# Mutating a minibinder against a Nocardia WYL domain-containing protein

The target was a WYL domain-containing protein from Nocardia, possibly a single domain of it.

Target sequence: MGSLTKSFAPPTGFEPAAHLLSALATAPYRHEVSIRVQGTLTQVRALLPATIATVREIDSPPPDTRPWVRVRIRAEQLDWIPPVLAGLNRPFVIEHPDILNDAVRALARRLTAAADESETHG

Starting minibinder, 93 residues: SKWKKALKKVREDLKELLRKNFEPKVIKNAIKKIDDLIKAIDEEEGLSEKVKKAIKELVKAIRELLEGILKGKNNNPFIRPIIRHDIEILERL

This is the structural model for those sequences.
């Protein structure tokens, strides 16, 4: 049996009120979303306030040494998330749910179509 | 209950904000309804202090977003999905 010291209890959480209140709701949300975003806590929180997301620092994915955060959102509908991700203007990786990747691809197709149409107009 | 009725009024005014594209009159109405809700929560005997704090913290955060818009100091490009998500949270209470 190895000598393991018990961890001290983790520091009290910095969970935003929205996520705490979601835990008090009577029904579970349909989706739990987890996304890694390149940026500092300050940079990402400026765009994603505590009412919609928790944001936590994470290790950068090698070979990238820039800061990365994990964003967690509990949502009933996912349709608003791909436009928000696009608007961050930062690299991101969707951890789950997998169907969010399909929504991002659908947005990309719509944007490509719009660009193509503008060429024929112009 | 009194606080649930006040909550419903907040939800409806937030939906109206989205429909009216954040007209200042509608923003002011929503802020007033949030203040009414906070008072109703404070007076409610059927909620624990922990739950009261959590609900008030959420609606105060919404209030700050709306005040910022009204004063021209909040230029968050995601304000519509933020408000839509807030409505969804409030609907689950």
């Amino acid at each position: 049996m190895g000598s393991l010291t018990k961890s001290f209890a983790p520091p009290t959480g910095f969970e935003p009120a929205a996520h705490l209140l979601s835990a008090l709701a009577t029904a579970p949300y349909r989706h739990e979303v987890s996304i890694r975003v390149q940026g500092t806590l300050t940079q990402v929180r400026a765009l994603l306030p505590a009412t919609i997301a928790t944001v936590r620092e994470i290790d950068s994915p090698p070979p990238d040494t820039r800061p990365w955060v994990r964003v967690r959102i509990r949502a009933e509908q996912l349709d608003w998330i791909p436009p928000v991700l696009a608007g961050l203007n930062r690299p991101f990786v969707i951890e789950h749910p997998d169907i969010l990747n399909d929504a991002v691809r659908a947005l990309a197709r719509r944007l490509t179509a719009a660009a193509d149409e503008s060429e024929t107009h112009g | 209950s009194k606080w649930k009725k006040a909550l419903k009024k907040v939800r409806e005014d937030l939906k109206e904000l989205l429909r009216k594209n954040f007209e200042p009159k509608v923003i002011k109405n929503a802020i007033k309804k949030i203040d009414d809700l906070i008072k109703a929560i404070d007076e409610e005997e059927g909620l624990s202090e922990k739950v009261k704090k959590a609900i008030k913290e959420l609606v105060k955060a919404i209030r700050e977003l709306l005040e910022g818009i009204l004063k021209g100091k909040n230029n968050n490009p995601f304000i519509r999905p933020i408000i839509r998500h807030d409505i969804e949270i409030l609907e689950r209470l």

The target's site combined a hydrophobic helical face around Leu20, Leu21 and Leu24, a patch around Leu47, Trp80 and Val84, and loops bearing Tyr29, Thr51, Glu76 and Asp79. The binder met it with helix 3, helix 4 and the loop between them. All structures and binding changes here were computed, not measured.

## Step 1: Pro81 to Phe and Arg92 to Glu

The variant with Pro81 to Phe and Arg92 to Glu was predicted to bind worse than the start. In helix 4, Pro81 had rested on target Trp80, while Arg92 had hydrogen-bonded to the target's Ala27 and Pro28 backbone and formed a salt bridge with its Glu76. Glutamate could plausibly repel that acid, but the variant could not be placed reliably.

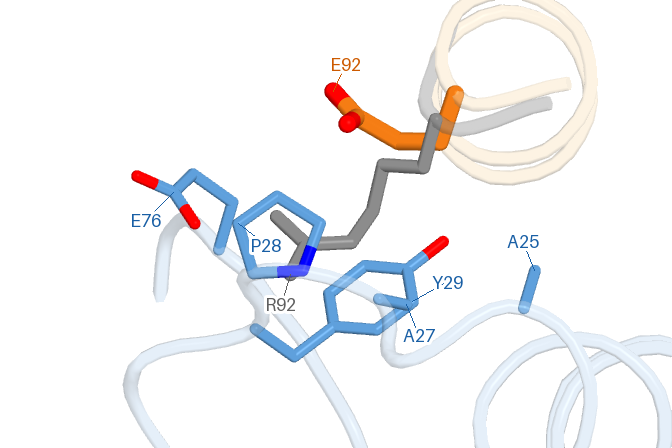
Binder Arg92 to Glu near target Pro28, Tyr29 and Glu76, with the old side chain gray, the new one orange and target residues blue. These views use one predicted model apiece and draw its polar contacts as dashes; some don't hold up in repeat predictions, and the text doesn't count them.

## Step 2: Ile89 to Ala and Leu93 to Val

Against the start, Ile89 to Ala with Leu93 to Val came out better in the model. In helix 4, Ile89 had packed against target Ala18 and Leu21, whereas alanine only grazed target Tyr29. At the binder's tip, valine kept leucine's contact with target Leu21. The contacts did not explain the gain. Both mutations were carried forward.

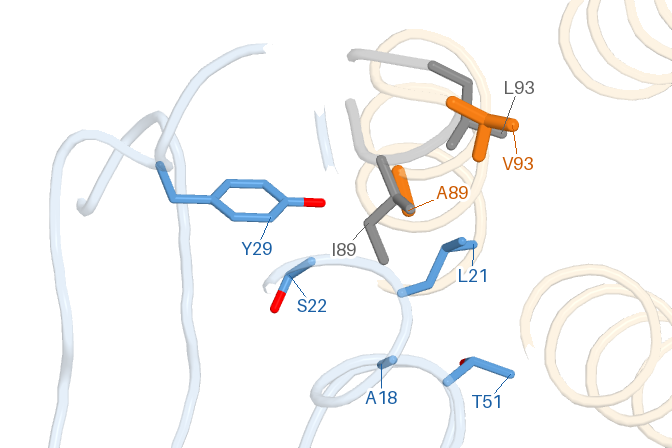
Binder Ile89 to Ala and Leu93 to Val near target Ala18, Leu21 and Tyr29.

## Step 3: Phe78 to Trp and Asp86 to Thr

With Phe78 to Trp and Asp86 to Thr, predicted binding worsened greatly from the best design so far, and no dependable pose emerged. The loop's Phe78 had nestled among target Leu47, Val84, Gly87 and Leu88, and Asp86 in helix 4 had hydrogen-bonded to target Thr51. Tryptophan may have fitted that hydrophobic patch poorly.

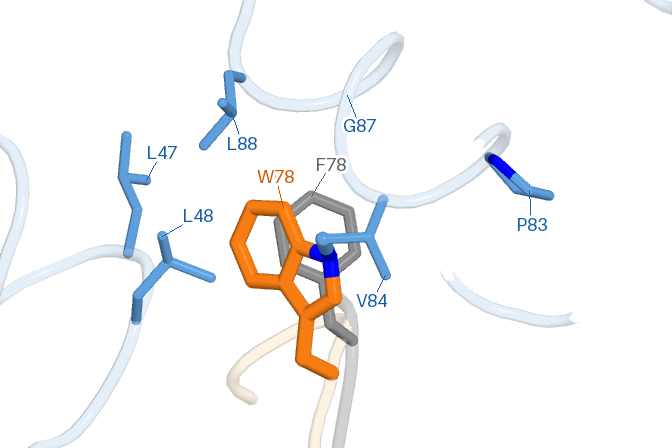
Binder Phe78 to Trp near target Leu47, Val84, Gly87 and Leu88.

## Step 4: Val51 to Arg and Glu57 to Leu

Relative to the best design so far, Val51 to Arg and Glu57 to Leu made the predicted interaction much stronger. Both helix 3 positions had only brushed the target. Now Arg51 hydrogen-bonded to the backbone of target Leu24, and Leu57 packed against target Ala17, a nonpolar neighbor likely to suit leucine better than glutamate. Elsewhere, binder Pro81 reached target Val84 and binder His85 reached target Tyr29, although binder Val93 left target Leu21. Both mutations were kept.

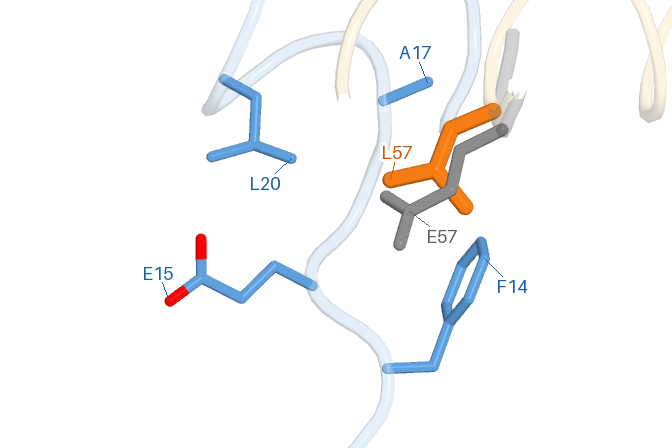
Binder Glu57 to Leu near target Ala17 and Leu20.

## Step 5: Ile55 to Phe and Phe78 to Arg

Ile55 to Phe with Phe78 to Arg was predicted to be highly detrimental, leaving the binder's position uncertain. Ile55 in helix 3 had scarcely met target Leu21. Arginine at 78 would bring a charge to the patch around target Leu47 and Val84, a likely penalty, since burying an unpaired charge is costly.

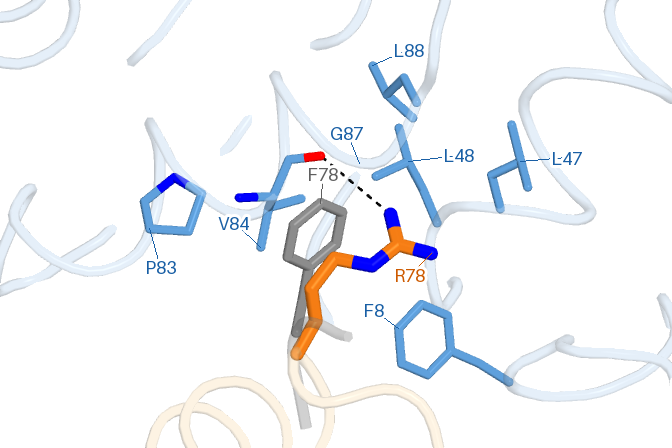
Binder Phe78 to Arg near target Leu47, Val84 and Leu88.

## Step 6: Arg51 to Ile and Arg92 to Ala

Against the best design so far, Arg51 to Ile with Arg92 to Ala was computed to be far worse. Neither replacement held a lasting contact. Position 51 lost its bond to target Leu24, and position 92 lost its links to target Thr26, Tyr29 and Glu76. Nonpolar side chains cannot supply arginine's hydrogen bonds or charge, which probably mattered.

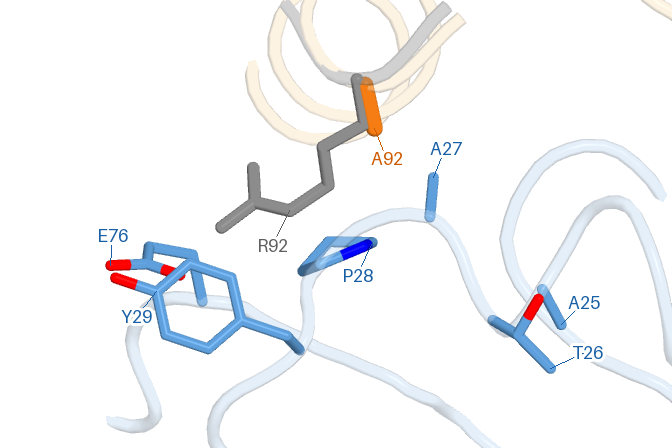
Binder Arg92 to Ala near target Thr26, Tyr29 and Glu76.

## Step 7: Asn76 to Val and Pro81 to Phe

Predicted binding worsened with Asn76 to Val and Pro81 to Phe. The loop's Asn76 had hydrogen-bonded to the backbone of target Ala46 and Leu47. Valine made no stable contact, and binder Pro77 and Phe78 also left target Leu47, suggesting that asparagine helped seat the loop. Phe81 kept proline's contact with target Trp80 but lost target Val84.

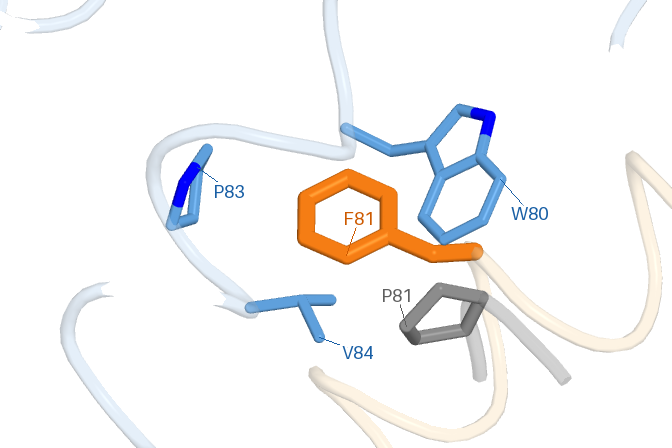
Binder Pro81 to Phe near target Trp80 and Val84.

## Step 8: Leu57 to Met and Arg92 to Ala

Leu57 to Met and Arg92 to Ala made the modelled interaction much weaker than in the best design so far. Methionine still packed against target Ala17, but Ala92 merely grazed target Thr26, giving up the salt bridge and hydrogen bonds. That pointed toward the missing arginine, although binder Arg51 also lost its bond to target Leu24.

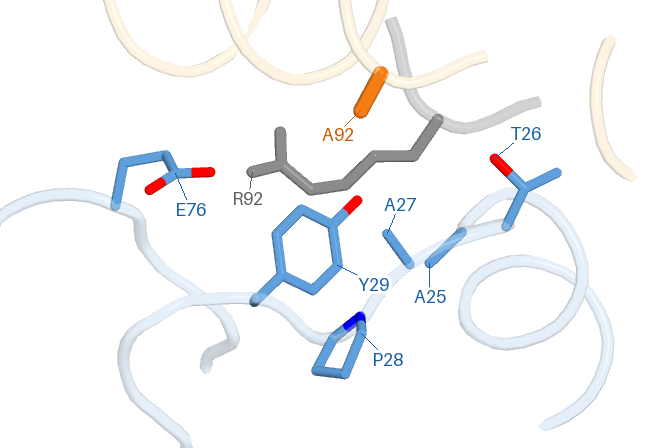
Binder Arg92 to Ala near target Thr26, Ala27, Tyr29 and Glu76.

## Step 9: His85 to Tyr and Glu88 to His

The model judged His85 to Tyr with Glu88 to His, both in helix 4, strongly detrimental. Tyrosine kept histidine's contact with target Ile52 and its bond to the target's Arg74 backbone, adding target Ala75 and Trp80 but losing Tyr29. His88 lost glutamate's contact with target Glu76, and binder Arg84 lost its salt bridge to target Asp79. The larger ring may have gained neighbors by displacing the helix.

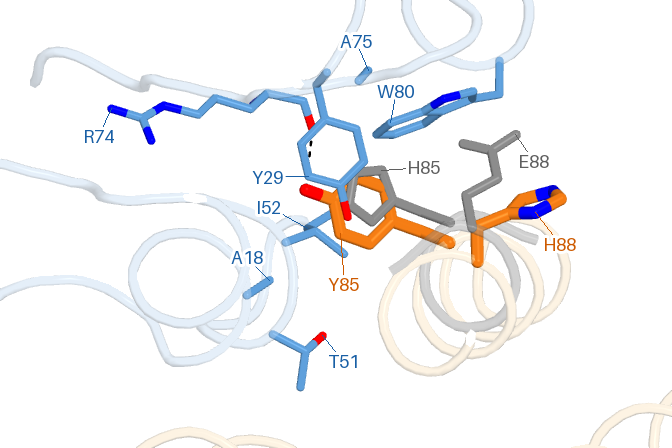
Binder His85 to Tyr and Glu88 to His near target Tyr29, Ile52, Arg74 and Trp80.

## Step 10: Asp86 to Tyr and Glu88 to Arg

Compared with the best design so far, Asp86 to Tyr with Glu88 to Arg was predicted to be far worse. Asp86 had bonded to target Thr51, and Glu88 had lain against target Glu76. Arginine beside that acid might look attractive, but with no trustworthy pose, the cause of the loss stayed unclear.

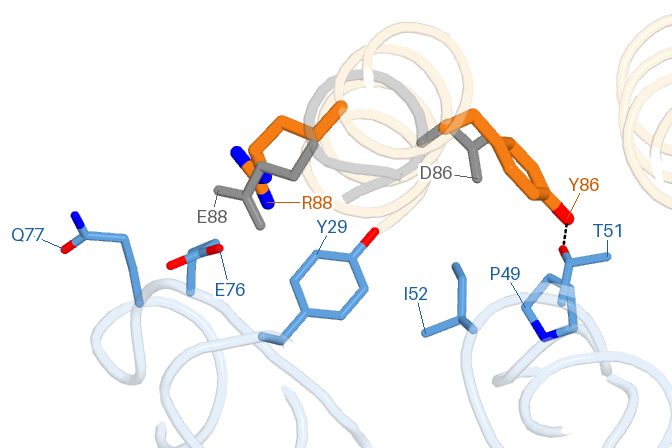
Binder Asp86 to Tyr and Glu88 to Arg near target Thr51 and Glu76.

## Step 11: Asn76 to Leu and Phe78 to Tyr

With Asn76 to Leu and Phe78 to Tyr, computed binding worsened sharply. Leucine lost asparagine's backbone bonds, and tyrosine retained only target Val84 from phenylalanine's patch. The loop seemed to have its polarity mismatched, with a nonpolar side chain facing backbone groups and a hydroxyl facing a greasy surface.

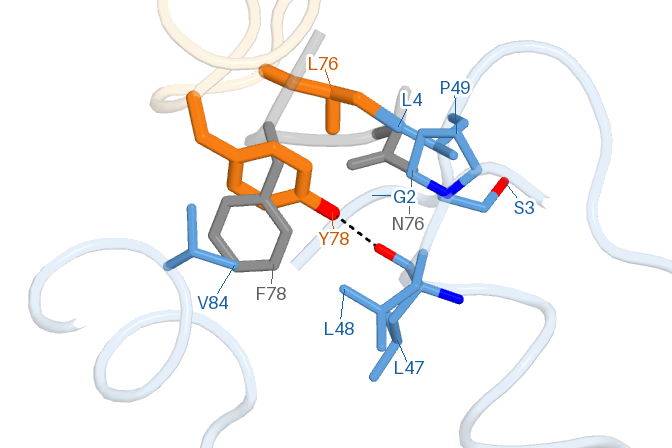
Binder Phe78 to Tyr and Asn76 to Leu near target Leu47 and Val84.

## Step 12: Ile82 to Tyr and Arg92 to Ser

Relative to the best design so far, Ile82 to Tyr and Arg92 to Ser made the predicted interaction far weaker. In helix 4, Tyr82 kept isoleucine's packing against target Pro49 and Ile52, reached target Trp80 and bonded to the target's Leu47 backbone. However, Ser92, short and uncharged, made no persistent contact, and binder Asn76 lost its bond to target Ala46. These losses apparently outweighed the gains.

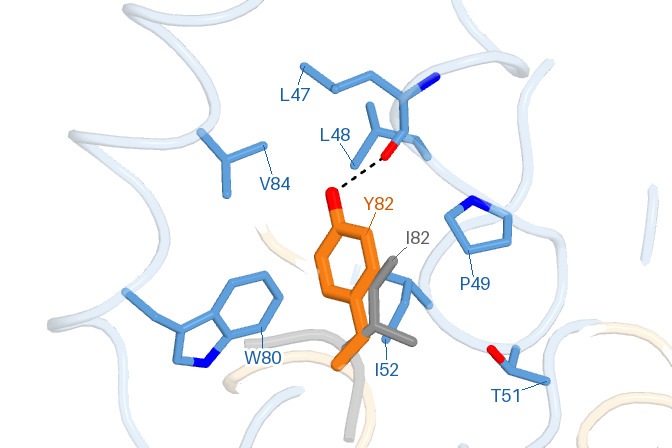
Binder Ile82 to Tyr near target Leu47, Pro49, Ile52 and Trp80.

## Step 13: Asn76 to Gln and Glu88 to Tyr

Asn76 to Gln with Glu88 to Tyr was predicted to be very detrimental and gave no reliable complex. Glutamine carries the same amide on a longer arm, so the bonds to target Ala46 and Leu47 may have required asparagine's exact reach. Tyrosine beside target Glu76 could equally have been responsible.

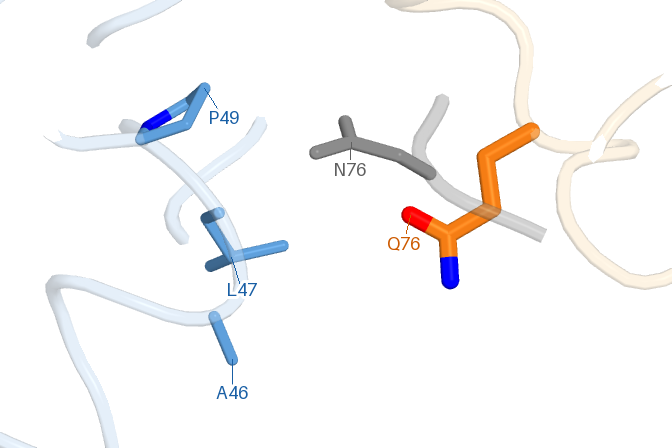
Binder Asn76 to Gln near target Ala46 and Leu47, with the variant laid onto the earlier design's pose.

## Step 14: Lys50 to Glu and Ala61 to Leu

Against the best design so far, Lys50 to Glu with Ala61 to Leu was modelled as better. Glu50 gave up lysine's contact with target Leu24, while Leu61 packed against target Thr51, which alanine had hardly reached. Binder Leu57 gained target Leu20 and Leu21, and binder Leu58 gained target Leu24, suggesting that helix 3 sat more snugly. Both mutations were carried forward.

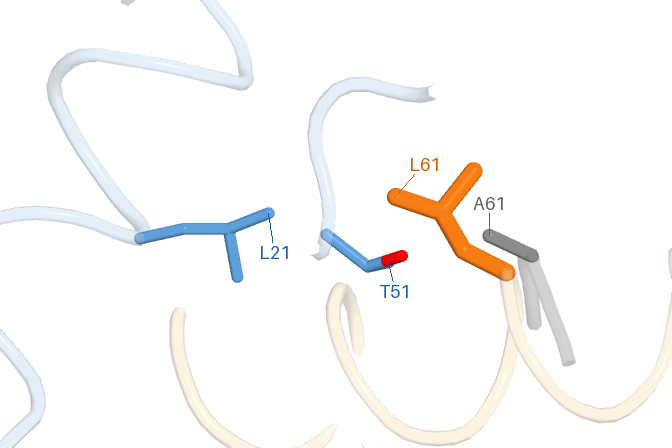
Binder Ala61 to Leu near target Leu21 and Thr51.

## Step 15: Lys53 to Tyr and Ile55 to Leu

Predicted binding held about steady with Lys53 to Tyr and Ile55 to Leu. These helix 3 positions still packed against target Leu20 and Leu24, respectively, so the new side chains seemed to do the same jobs as the old. Neither was kept.

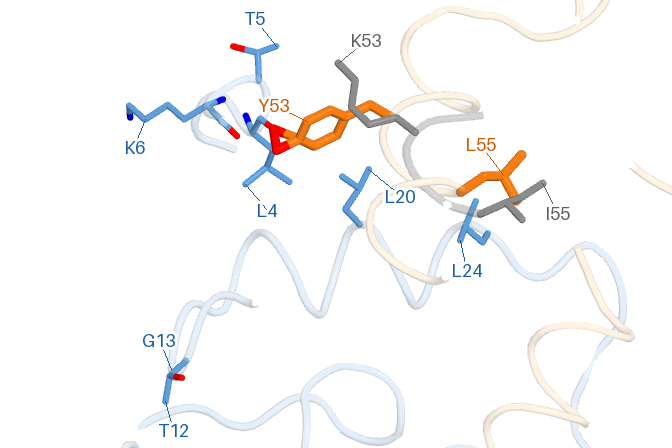
Binder Lys53 to Tyr and Ile55 to Leu near target Leu20 and Leu24.

## Step 16: Phe78 to Met and Arg84 to Tyr

Phe78 to Met and Arg84 to Tyr made the computed interaction much weaker than in the best design so far. Methionine retained all of phenylalanine's partners, though a flexible chain may fill the space less well than a ring. In helix 4, Tyr84 traded the salt bridge with target Asp79 for packing against target Trp80, possibly a poor exchange.

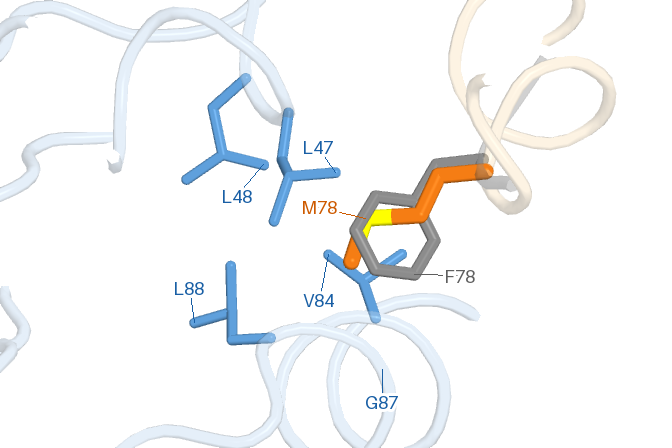
Binder Phe78 to Met near target Leu47, Val84, Gly87 and Leu88.

## Step 17: Asn76 to Leu and Arg84 to Tyr

The variant with Asn76 to Leu and Arg84 to Tyr was predicted to fare far worse. Neither residue engaged the target consistently, so the loop's backbone bonds and the salt bridge to target Asp79 both disappeared. Binder Leu57 also left target Leu20 and Leu21, suggesting that the disturbance spread to helix 3.

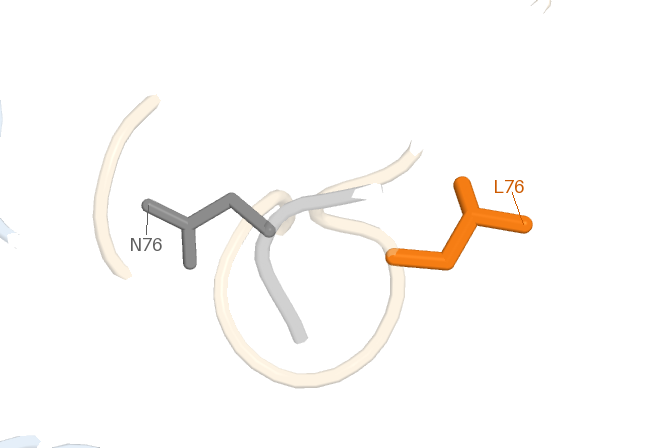
Binder Asn76 to Leu, with the old binder laid onto the new pose and no target residue close enough to be drawn.

## Step 18: Pro81 to Phe and Arg84 to Phe

Against the best design so far, Pro81 to Phe with Arg84 to Phe was far worse in the model, which could not settle on a pose. Compact Pro81 had fitted against target Trp80 and Val84. A bulky ring may have suited that spot poorly, and Phe84 had no charge to offer target Asp79.

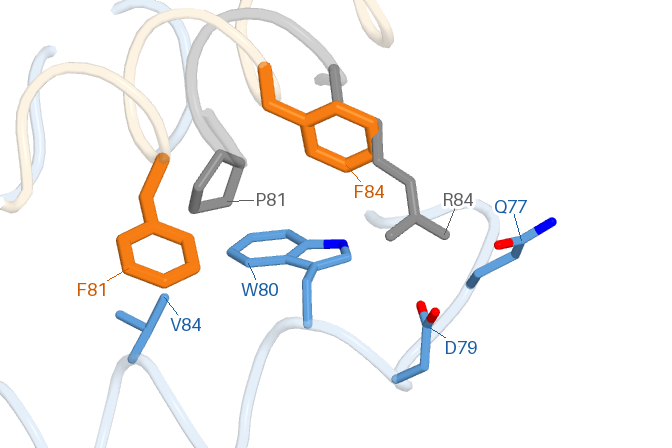
Binder Pro81 to Phe and Arg84 to Phe near target Asp79, Trp80 and Val84, with the variant laid onto the earlier design's pose.

## The final design

The best design overall came from step 14, with a confidently modelled interface and predicted binding far better than the start. It carried Lys50 to Glu, Val51 to Arg, Glu57 to Leu, Ala61 to Leu, Ile89 to Ala and Leu93 to Val.

Final sequence: SKWKKALKKVREDLKELLRKNFEPKVIKNAIKKIDDLIKAIDEEEGLSEERKKAIKLLVKLIRELLEGILKGKNNNPFIRPIIRHDIEALERV

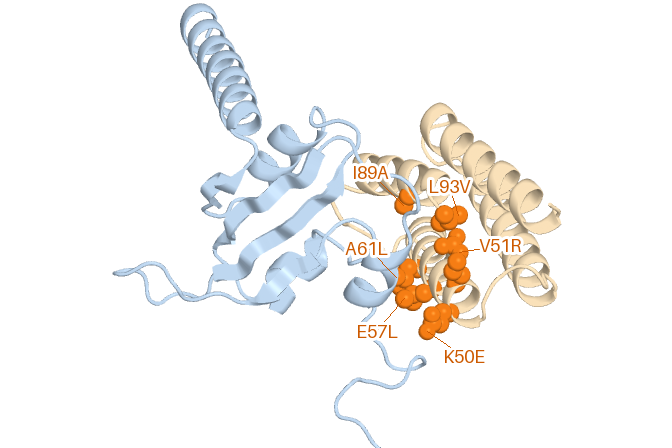
The whole final complex, with the target pale blue, the binder pale orange and side chains that differ from the start as orange spheres.

## What this target wants from a binder

Mutations always came in pairs, so each position's role was inferred. Along helix 3, the predictions favored leucines at binder positions 57, 58 and 61, covering target Ala17, Leu20, Leu21, Leu24 and Thr51. Positions 53 and 55 tolerated a paired substitution. Arg51 arrived with a large predicted gain, but its hydrogen bond was absent from the final interface.

In the binder's loop, they favored Asn76's short amide against the target's Ala46 and Leu47 backbone, and Phe78's nonpolar ring among target Leu47, Val84, Gly87 and Leu88.

In helix 4, they favored compact Pro81 on target Trp80, hydrophobic Ile82 and polar His85 around target Ile52, and Asp86 bonded to target Thr51. Positive charge was preferred at binder Arg84, facing target Asp79, and at Arg92, which paired with target Glu76 and bonded to the neighboring loop. Small side chains served at 89 and 93.

The predictions argued against replacing Asn76, Phe78, Arg84, Glu88 or Arg92 in the binder, and against adding large aromatic rings to helix 4, even where they touched more of the target.